# A minibinder against an Enterobacterales regulatory protein

Target, a regulatory protein from Enterobacterales or possibly one domain of it: MMSNDSIINTTLIDMKFICERLGMTDKWIYKLIQDGRFPKPIKLGRSSKWKLSEVDQWLQDQIIASRGS

Starting design, a 94-residue minibinder: DEEEDFDSSELYEVALDVIEFADENADDSPALEDLGDAAKDLVLAKADYKAAGDGEGSEEDERALRRALKEFRKLLKKALKNDKKFAKFFKKRQ

Folding the sequences together gives this model.
């Protein structure tokens, strides 16, 4: 039996938000997903949502990889 | 090699373009919404199949991928017959 505290700090965003934040297209994001390089969506009915924290962590990881050589 | 040449490498690329097209046009058509959903499901099934292992997917992931391909093909053919805007878009791709 679990408390429901696991969802307390979950912010869900949609593809439009992701594209605007990252400067990328939805086609590009789904290509990354297909290749296993981007977090998969959470399906809520017909809507696809992502956790903001997962997308931000992904972006931080990309920045680190790009700068860390 | 146990995995046949999925003609489907083209379908995976088509699916990505369909996702973009359907997201721009789905409000006009439940059929395009369904097609876009099938394209997204195919992309996710491919990702799961790839993650299952190098060279071979698990049988469950392979079956899911085959089902997703079948459903996407079916809806793609339906959209090509019934939606002139989509048919024009698709022919421009080739």
């Amino acid at each position: 039996m679990m408390s429901n505290d696991s969802i307390i700090n979950t912010t869900l965003i949609d593809m439009k938000f992701i594209c605007e934040r990252l400067g990328m297209t939805d086609k590009w994001i789904y290509k990354l997903i297909q290749d296993g390089r981007f977090p998969k969506p959470i399906k809520l009915g017909r809507s696809s949502k992502w956790k903001l924290s997962e997308v931000d962590q992904w972006l931080q990881d990309q920045i680190i990889a790009s700068r860390g050589s | 090699d146990e995995e046949e040449d999925f003609d489907s490498s083209e379908l995976y690329e088509v699916a990505l373009d369909v996702i973009e097209f359907a997201d721009e046009n789905a409000d006009d058509s439940p059929a395009l919404e369904d097609l876009g959903d099938a394209a997204k499901d195919l992309v996710l099934a491919k990702a799961d199949y790839k993650a299952a292992g190098d060279g071979e997917g698990s049988e469950e992931d392979e079956r899911a991928l085959r089902r997703a391909l079948k459903e996407f093909r079916k809806l793609l053919k339906k959209a090509l017959k019934n939606d002139k805007k989509f048919a024009k878009f698709f022919k421009k791709r080739q």

The site on the target comprised a helical face (D26, K27, Y30, K31, I33, Q34 and D35), the strand residue K43, and the loop residues K40, P41 and R46. It combined aromatic and aliphatic surface with abundant positive charge. The binder approached with helices 1 and 2, while helix 3 made no steady contact.

All structures and changes in binding described here were computed, and none was measured. Each mutant was built on, and compared with, the best design up to that point, called the template. Mutations always refer to the binder.

## 1. D37E

D37E ranked about level with the starting design. In helix 2, D37 had formed a salt bridge with target R46, which the longer glutamate only grazed. Binder L44 gained packing on target Y30, while binder K46 left target Q34. The bridge may have contributed little, or the rearrangement may have offset its loss. The template was unchanged.

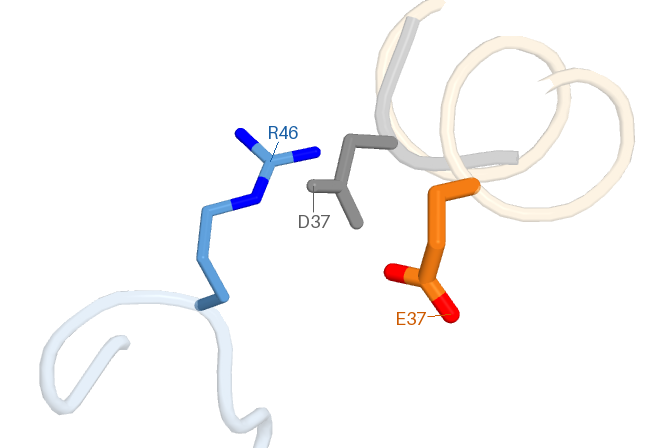
The D37E site with target R46, showing the old side chain in gray, the new one in orange and the target in blue. Dashes in these pictures mark polar contacts in a single prediction; some don't hold up in repeat predictions, and the text doesn't count them.

## 2. D61A

D61A gave a predicted gain and became the template. Neither aspartate nor alanine at this helix 3 position touched the target steadily, so direct contacts did not explain the result. Alanine favors helices more than aspartate does and may have steadied the binder's fold.

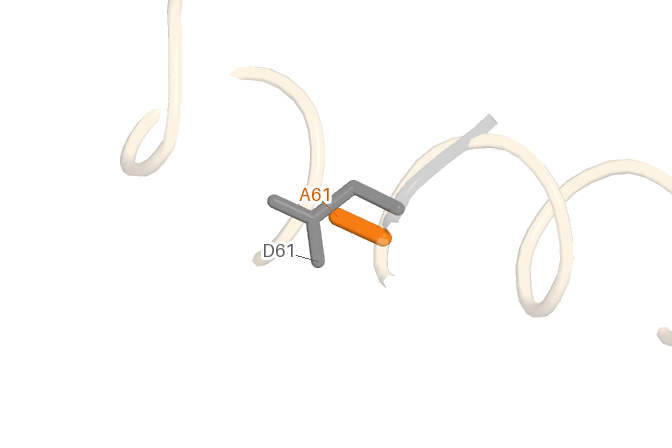
The D61A site, with no target residue near enough to be drawn.

## 3. D23S

With D23S the design ranked better. In helix 1, D23 had placed its negative charge close to that of target D26. Serine replaced this pairing with a hydrogen bond to the same residue. Relief of repulsion and the new bond probably both helped, outweighing the loss of packing between binder A47 and target I33. The mutation joined D61A in the template.

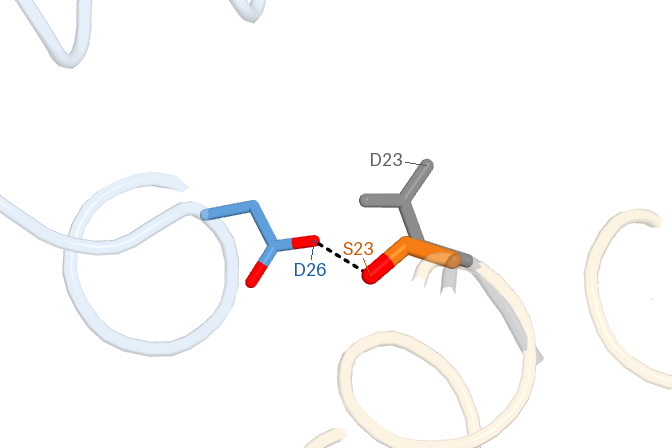
The D23S site beside target D26.

## 4. D41F

D41F brought a large predicted loss and was discarded. The helix 2 aspartate had formed a salt bridge with target K43, whereas phenylalanine found no steady partner. Binder D48 picked up a bridge to that lysine, but binder V43 and A47 lost their packing on target I33 and Q34, respectively. The ring apparently gave up a useful charge pair and disturbed nearby packing without adding any of its own.

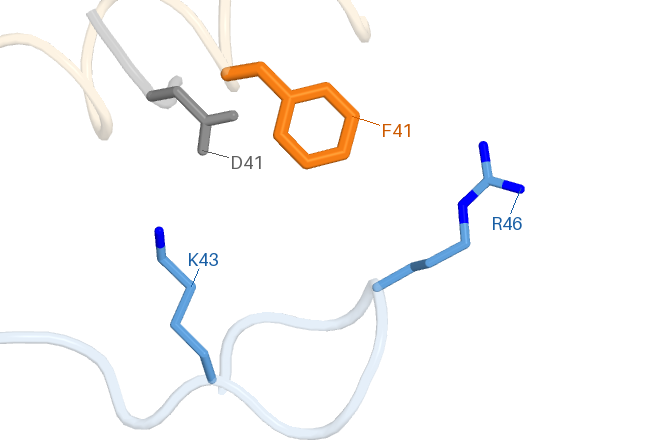
The D41F site with target K43 and R46.

## 5. D48E

The D48E mutant ranked worse and was not kept. Like the aspartate it replaced in helix 2, glutamate formed a salt bridge with target K40, and it also packed against that lysine. The contacts therefore offered no clear reason for the decline. One possibility is that the longer, more flexible side chain cost more to hold in place.

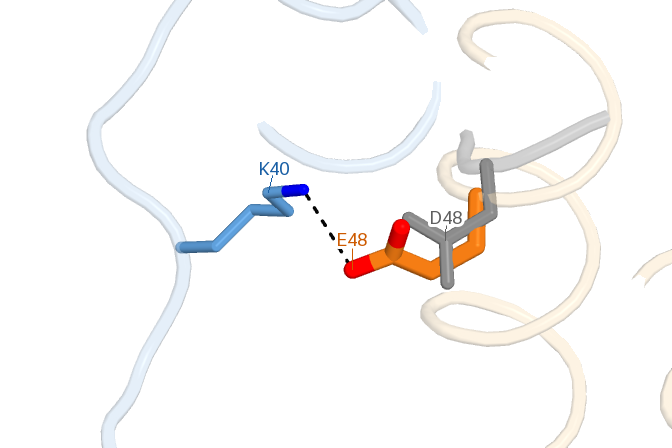
The D48E site next to target K40.

## 6. D48N

D48N ranked far worse, leaving aspartate in the template. Asparagine, similar in size but neutral, lost the bridge to target K40 and only brushed target P41, K43 and S48.

The binder also shifted. Its S23 lost the hydrogen bond to target D26, and its D34 and D37 lost their bridges to target R46. New bridges from binder E20 to target K27 and from binder K40 to target D26, along with binder L44 packing on target Y30, did not compensate. Together with D48E, this suggested that charge at position 48 helped fix the pose and that the shorter acid did so best.

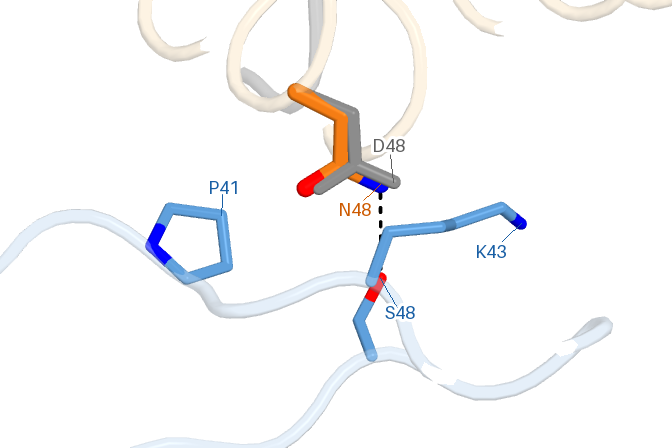
The D48N site with target P41, K43 and S48, the old binder laid onto the new pose.

## 7. E33G

A predicted loss followed E33G, and the template stood. This helix 2 glutamate had both packed against target R46 and paired with its charge, while glycine made no steady contact. Packing on target I33 also passed from binder V43 to A47. The missing arginine contact was a likely cause, although glycine may also have loosened the helix.

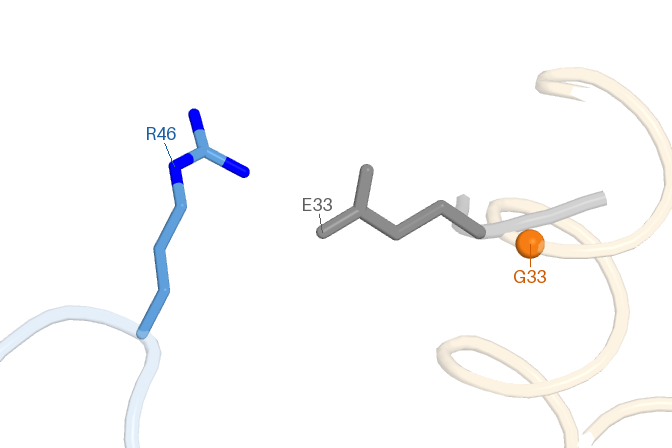
The E33G site with target R46.

## 8. L76M

L76M ranked worse and was dropped. Neither side chain at this helix 3 position had a steady contact with the target, yet binder V43 lost its packing on target I33. The more flexible methionine may have altered how the binder's helices fitted together, but the contacts did not establish a cause.

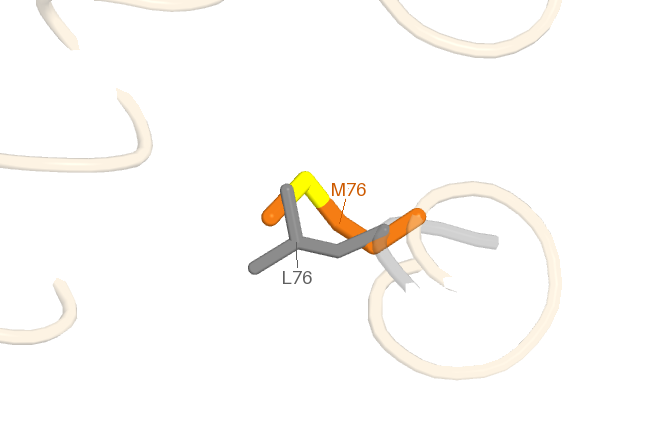
The L76M site, with no target residue within drawing range.

## 9. L16H

For L16H the predicted loss was large, and leucine was retained. From helix 1, L16 had packed against target K27, Y30 and K31, where the tyrosine ring and the hydrocarbon stems of the lysines offered a nonpolar surface. The histidine mutant could not be placed on the target with confidence. Its flat, polar ring was probably a poor substitute in that niche.

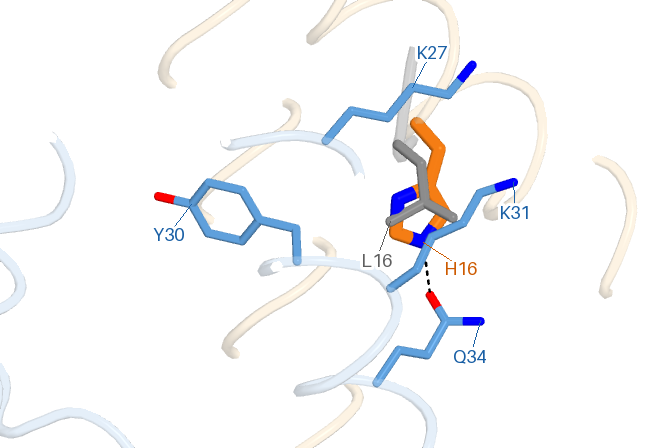
The L16H site among target K27, Y30, K31 and Q34.

## 10. D37F

D37F left the ranking essentially unchanged and was not adopted. Phenylalanine packed against target R46 in place of the salt bridge, as aromatic rings often do with arginine. Binder L44, A47 and K50 gained packing on target K43, I33 and D35, respectively, while binder V43 left target I33. Since glutamate had also made little difference here, position 37 appeared not to require a salt bridge.

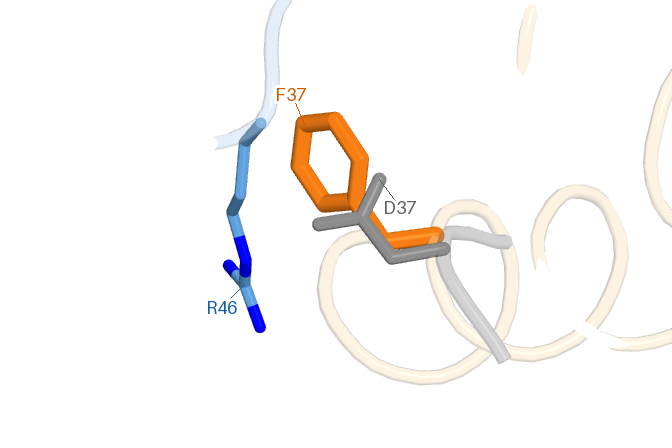
The D37F site alongside target R46.

## 11. D17P

The D17P mutant ranked far worse and was set aside. Aspartate in helix 1 had bridged to target K27, but proline made no steady contact, and the pose moved. Binder L16 slid from target K27 toward Q34, and binder S23 and D34 lost their bonds to target D26 and R46, respectively. Binder E20 gained a bridge to target K27, and binder L44 settled on target Y30.

Proline lacks the backbone NH that a helix uses for hydrogen bonding. Distortion of helix 1 may thus have mattered as much as the lost charge.

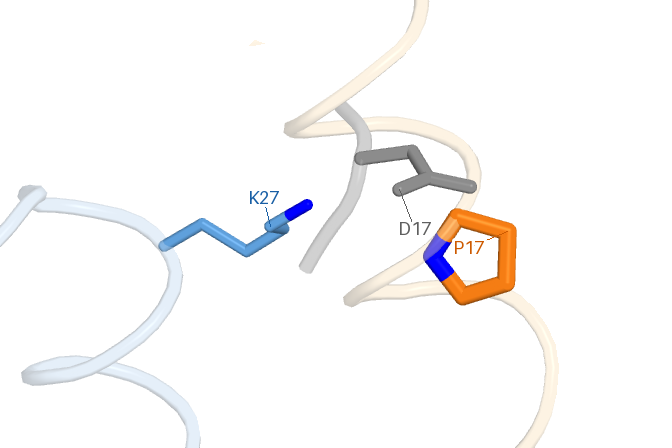
The D17P site with target K27.

## 12. V43F

V43F produced a large predicted loss, so the template stayed as it was. The valine in helix 2 had packed against target Y30, I33 and Q34. With phenylalanine, no reliable arrangement of the complex emerged. The likeliest reading was that the ring needed more room than this closely fitted position allowed.

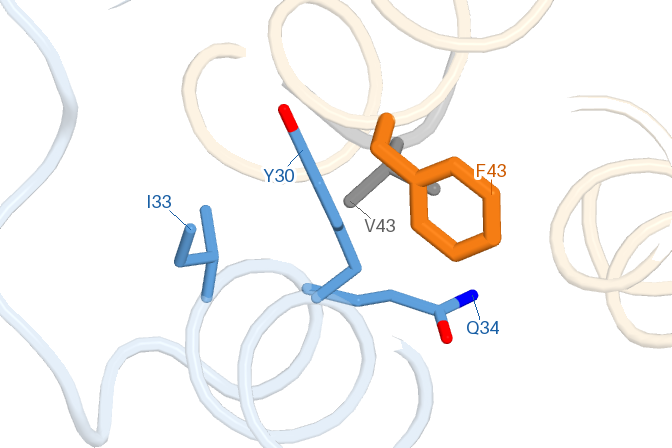
The V43F site facing target Y30, I33 and Q34.

## 13. A47Q

With A47Q the design ranked worse, and alanine was kept. The helix 2 methyl group had rested on target Q34, whereas glutamine reached out to hydrogen-bond with the backbone of target G36. Binder I19 gained packing on target D26, but binder V43 lost its contact with target I33. The new bond apparently did not repay the close fit of a small side chain.

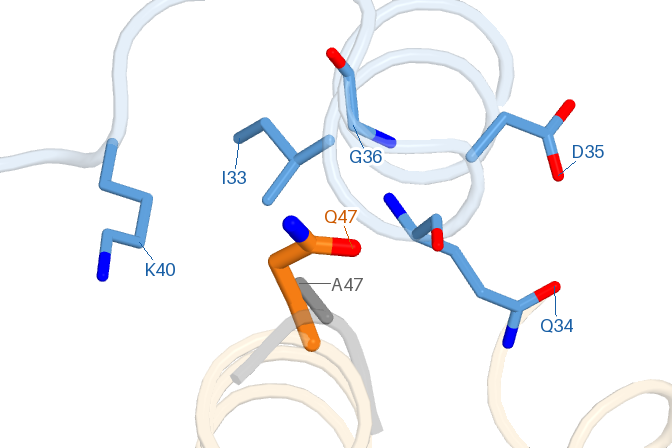
The A47Q site with target I33, Q34, D35, G36 and K40.

## 14. D34G

D34G resulted in a predicted loss and was not carried forward. The helix 2 aspartate had formed a salt bridge with target R46, and glycine offered no replacement. As at neighboring position 33, the cost could have come from the lost charge pair, a more flexible helix, or both.

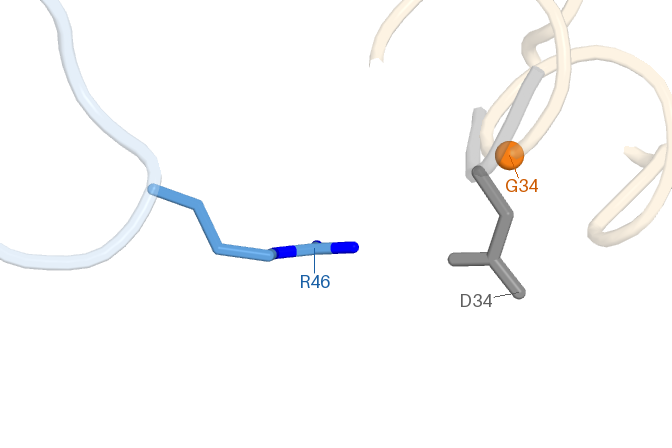
The D34G site near target R46.

## 15. V43S

V43S ranked better and entered the template. Serine gave up valine's contact with target I33, but still packed on target Y30 and Q34 and added a hydrogen bond to the glutamine. Binder A47 moved from target Q34 to I33, while binder L16 and K50 gained packing on target Q34 and D35, respectively.

Read alongside V43F, this suggested that position 43 had little spare room and benefited from a small side chain able to pair with the target's amide.

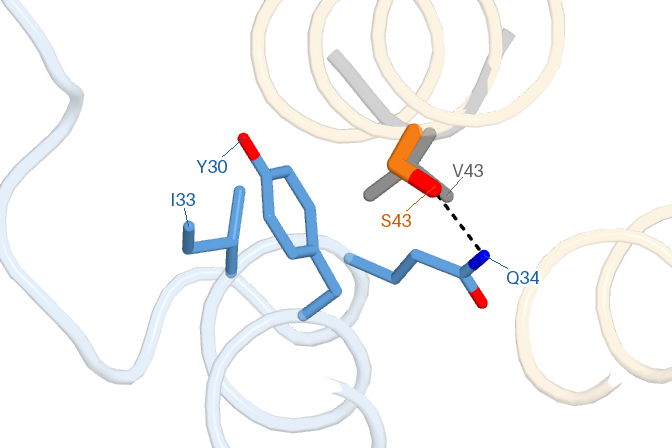
The V43S site facing target Y30, I33 and Q34.

## 16. S58L

S58L gave no appreciable predicted change, and the template was retained. Neither serine nor leucine at this helix 3 position made steady contact with the target, so the added hydrophobic surface apparently had nothing there to engage.

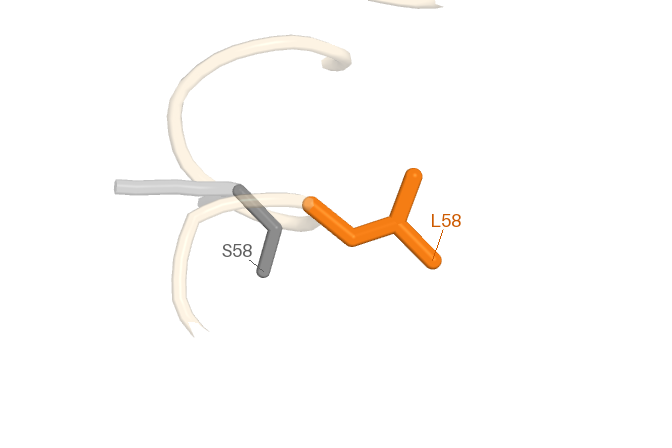
The S58L site, with no target residue close enough to appear.

## The resulting design

The best design overall carried D23S/V43S/D61A. It ranked far better than the starting design, and its interface was predicted with confidence.

Final sequence: DEEEDFDSSELYEVALDVIEFASENADDSPALEDLGDAAKDLSLAKADYKAAGDGEGSEEAERALRRALKEFRKLLKKALKNDKKFAKFFKKRQ

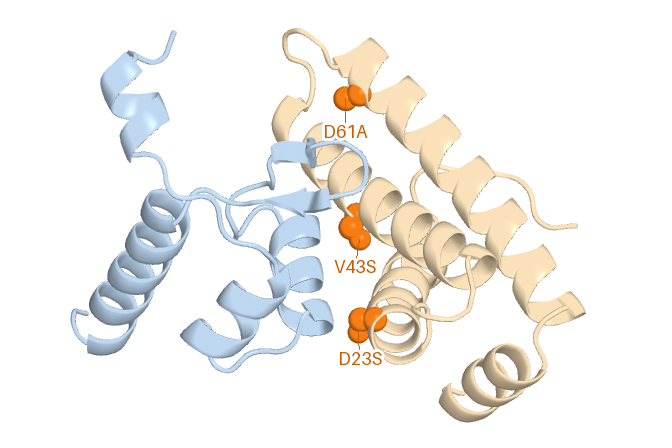
The whole final complex, with the target in pale blue, the binder in pale orange and the side chains that differ from the start as orange spheres.

## What the predictions favored

On the target's helical face, the predictions favored close packing around Y30 and Q34. Binder position 16 preferred leucine to histidine, position 47 preferred alanine to glutamine, and position 43 did best with a small hydrogen-bonding serine. Binder I19, K40 and L44 also packed at the interface but were never varied.

Around this patch, the favored side chains complemented the target's charges: aspartates at binder positions 17, 41 and 48 for target K27, K43 and K40, respectively, and acids at 33 and 34 near target R46. The evidence for charge itself was clearest at 48, since the replacements at 17, 33 and 34 could also have disturbed a helix. Position 37 was permissive. Opposite target D26, position 23 favored a neutral hydrogen-bond donor. Away from the interface, alanine was preferred at 61 and leucine at 76.

The predictions argued against placing an acid beside target D26, adding bulk at binder positions 43 and 47, lengthening or neutralizing binder D48, and trading interface acids for glycine, proline or, at position 41, an aromatic ring.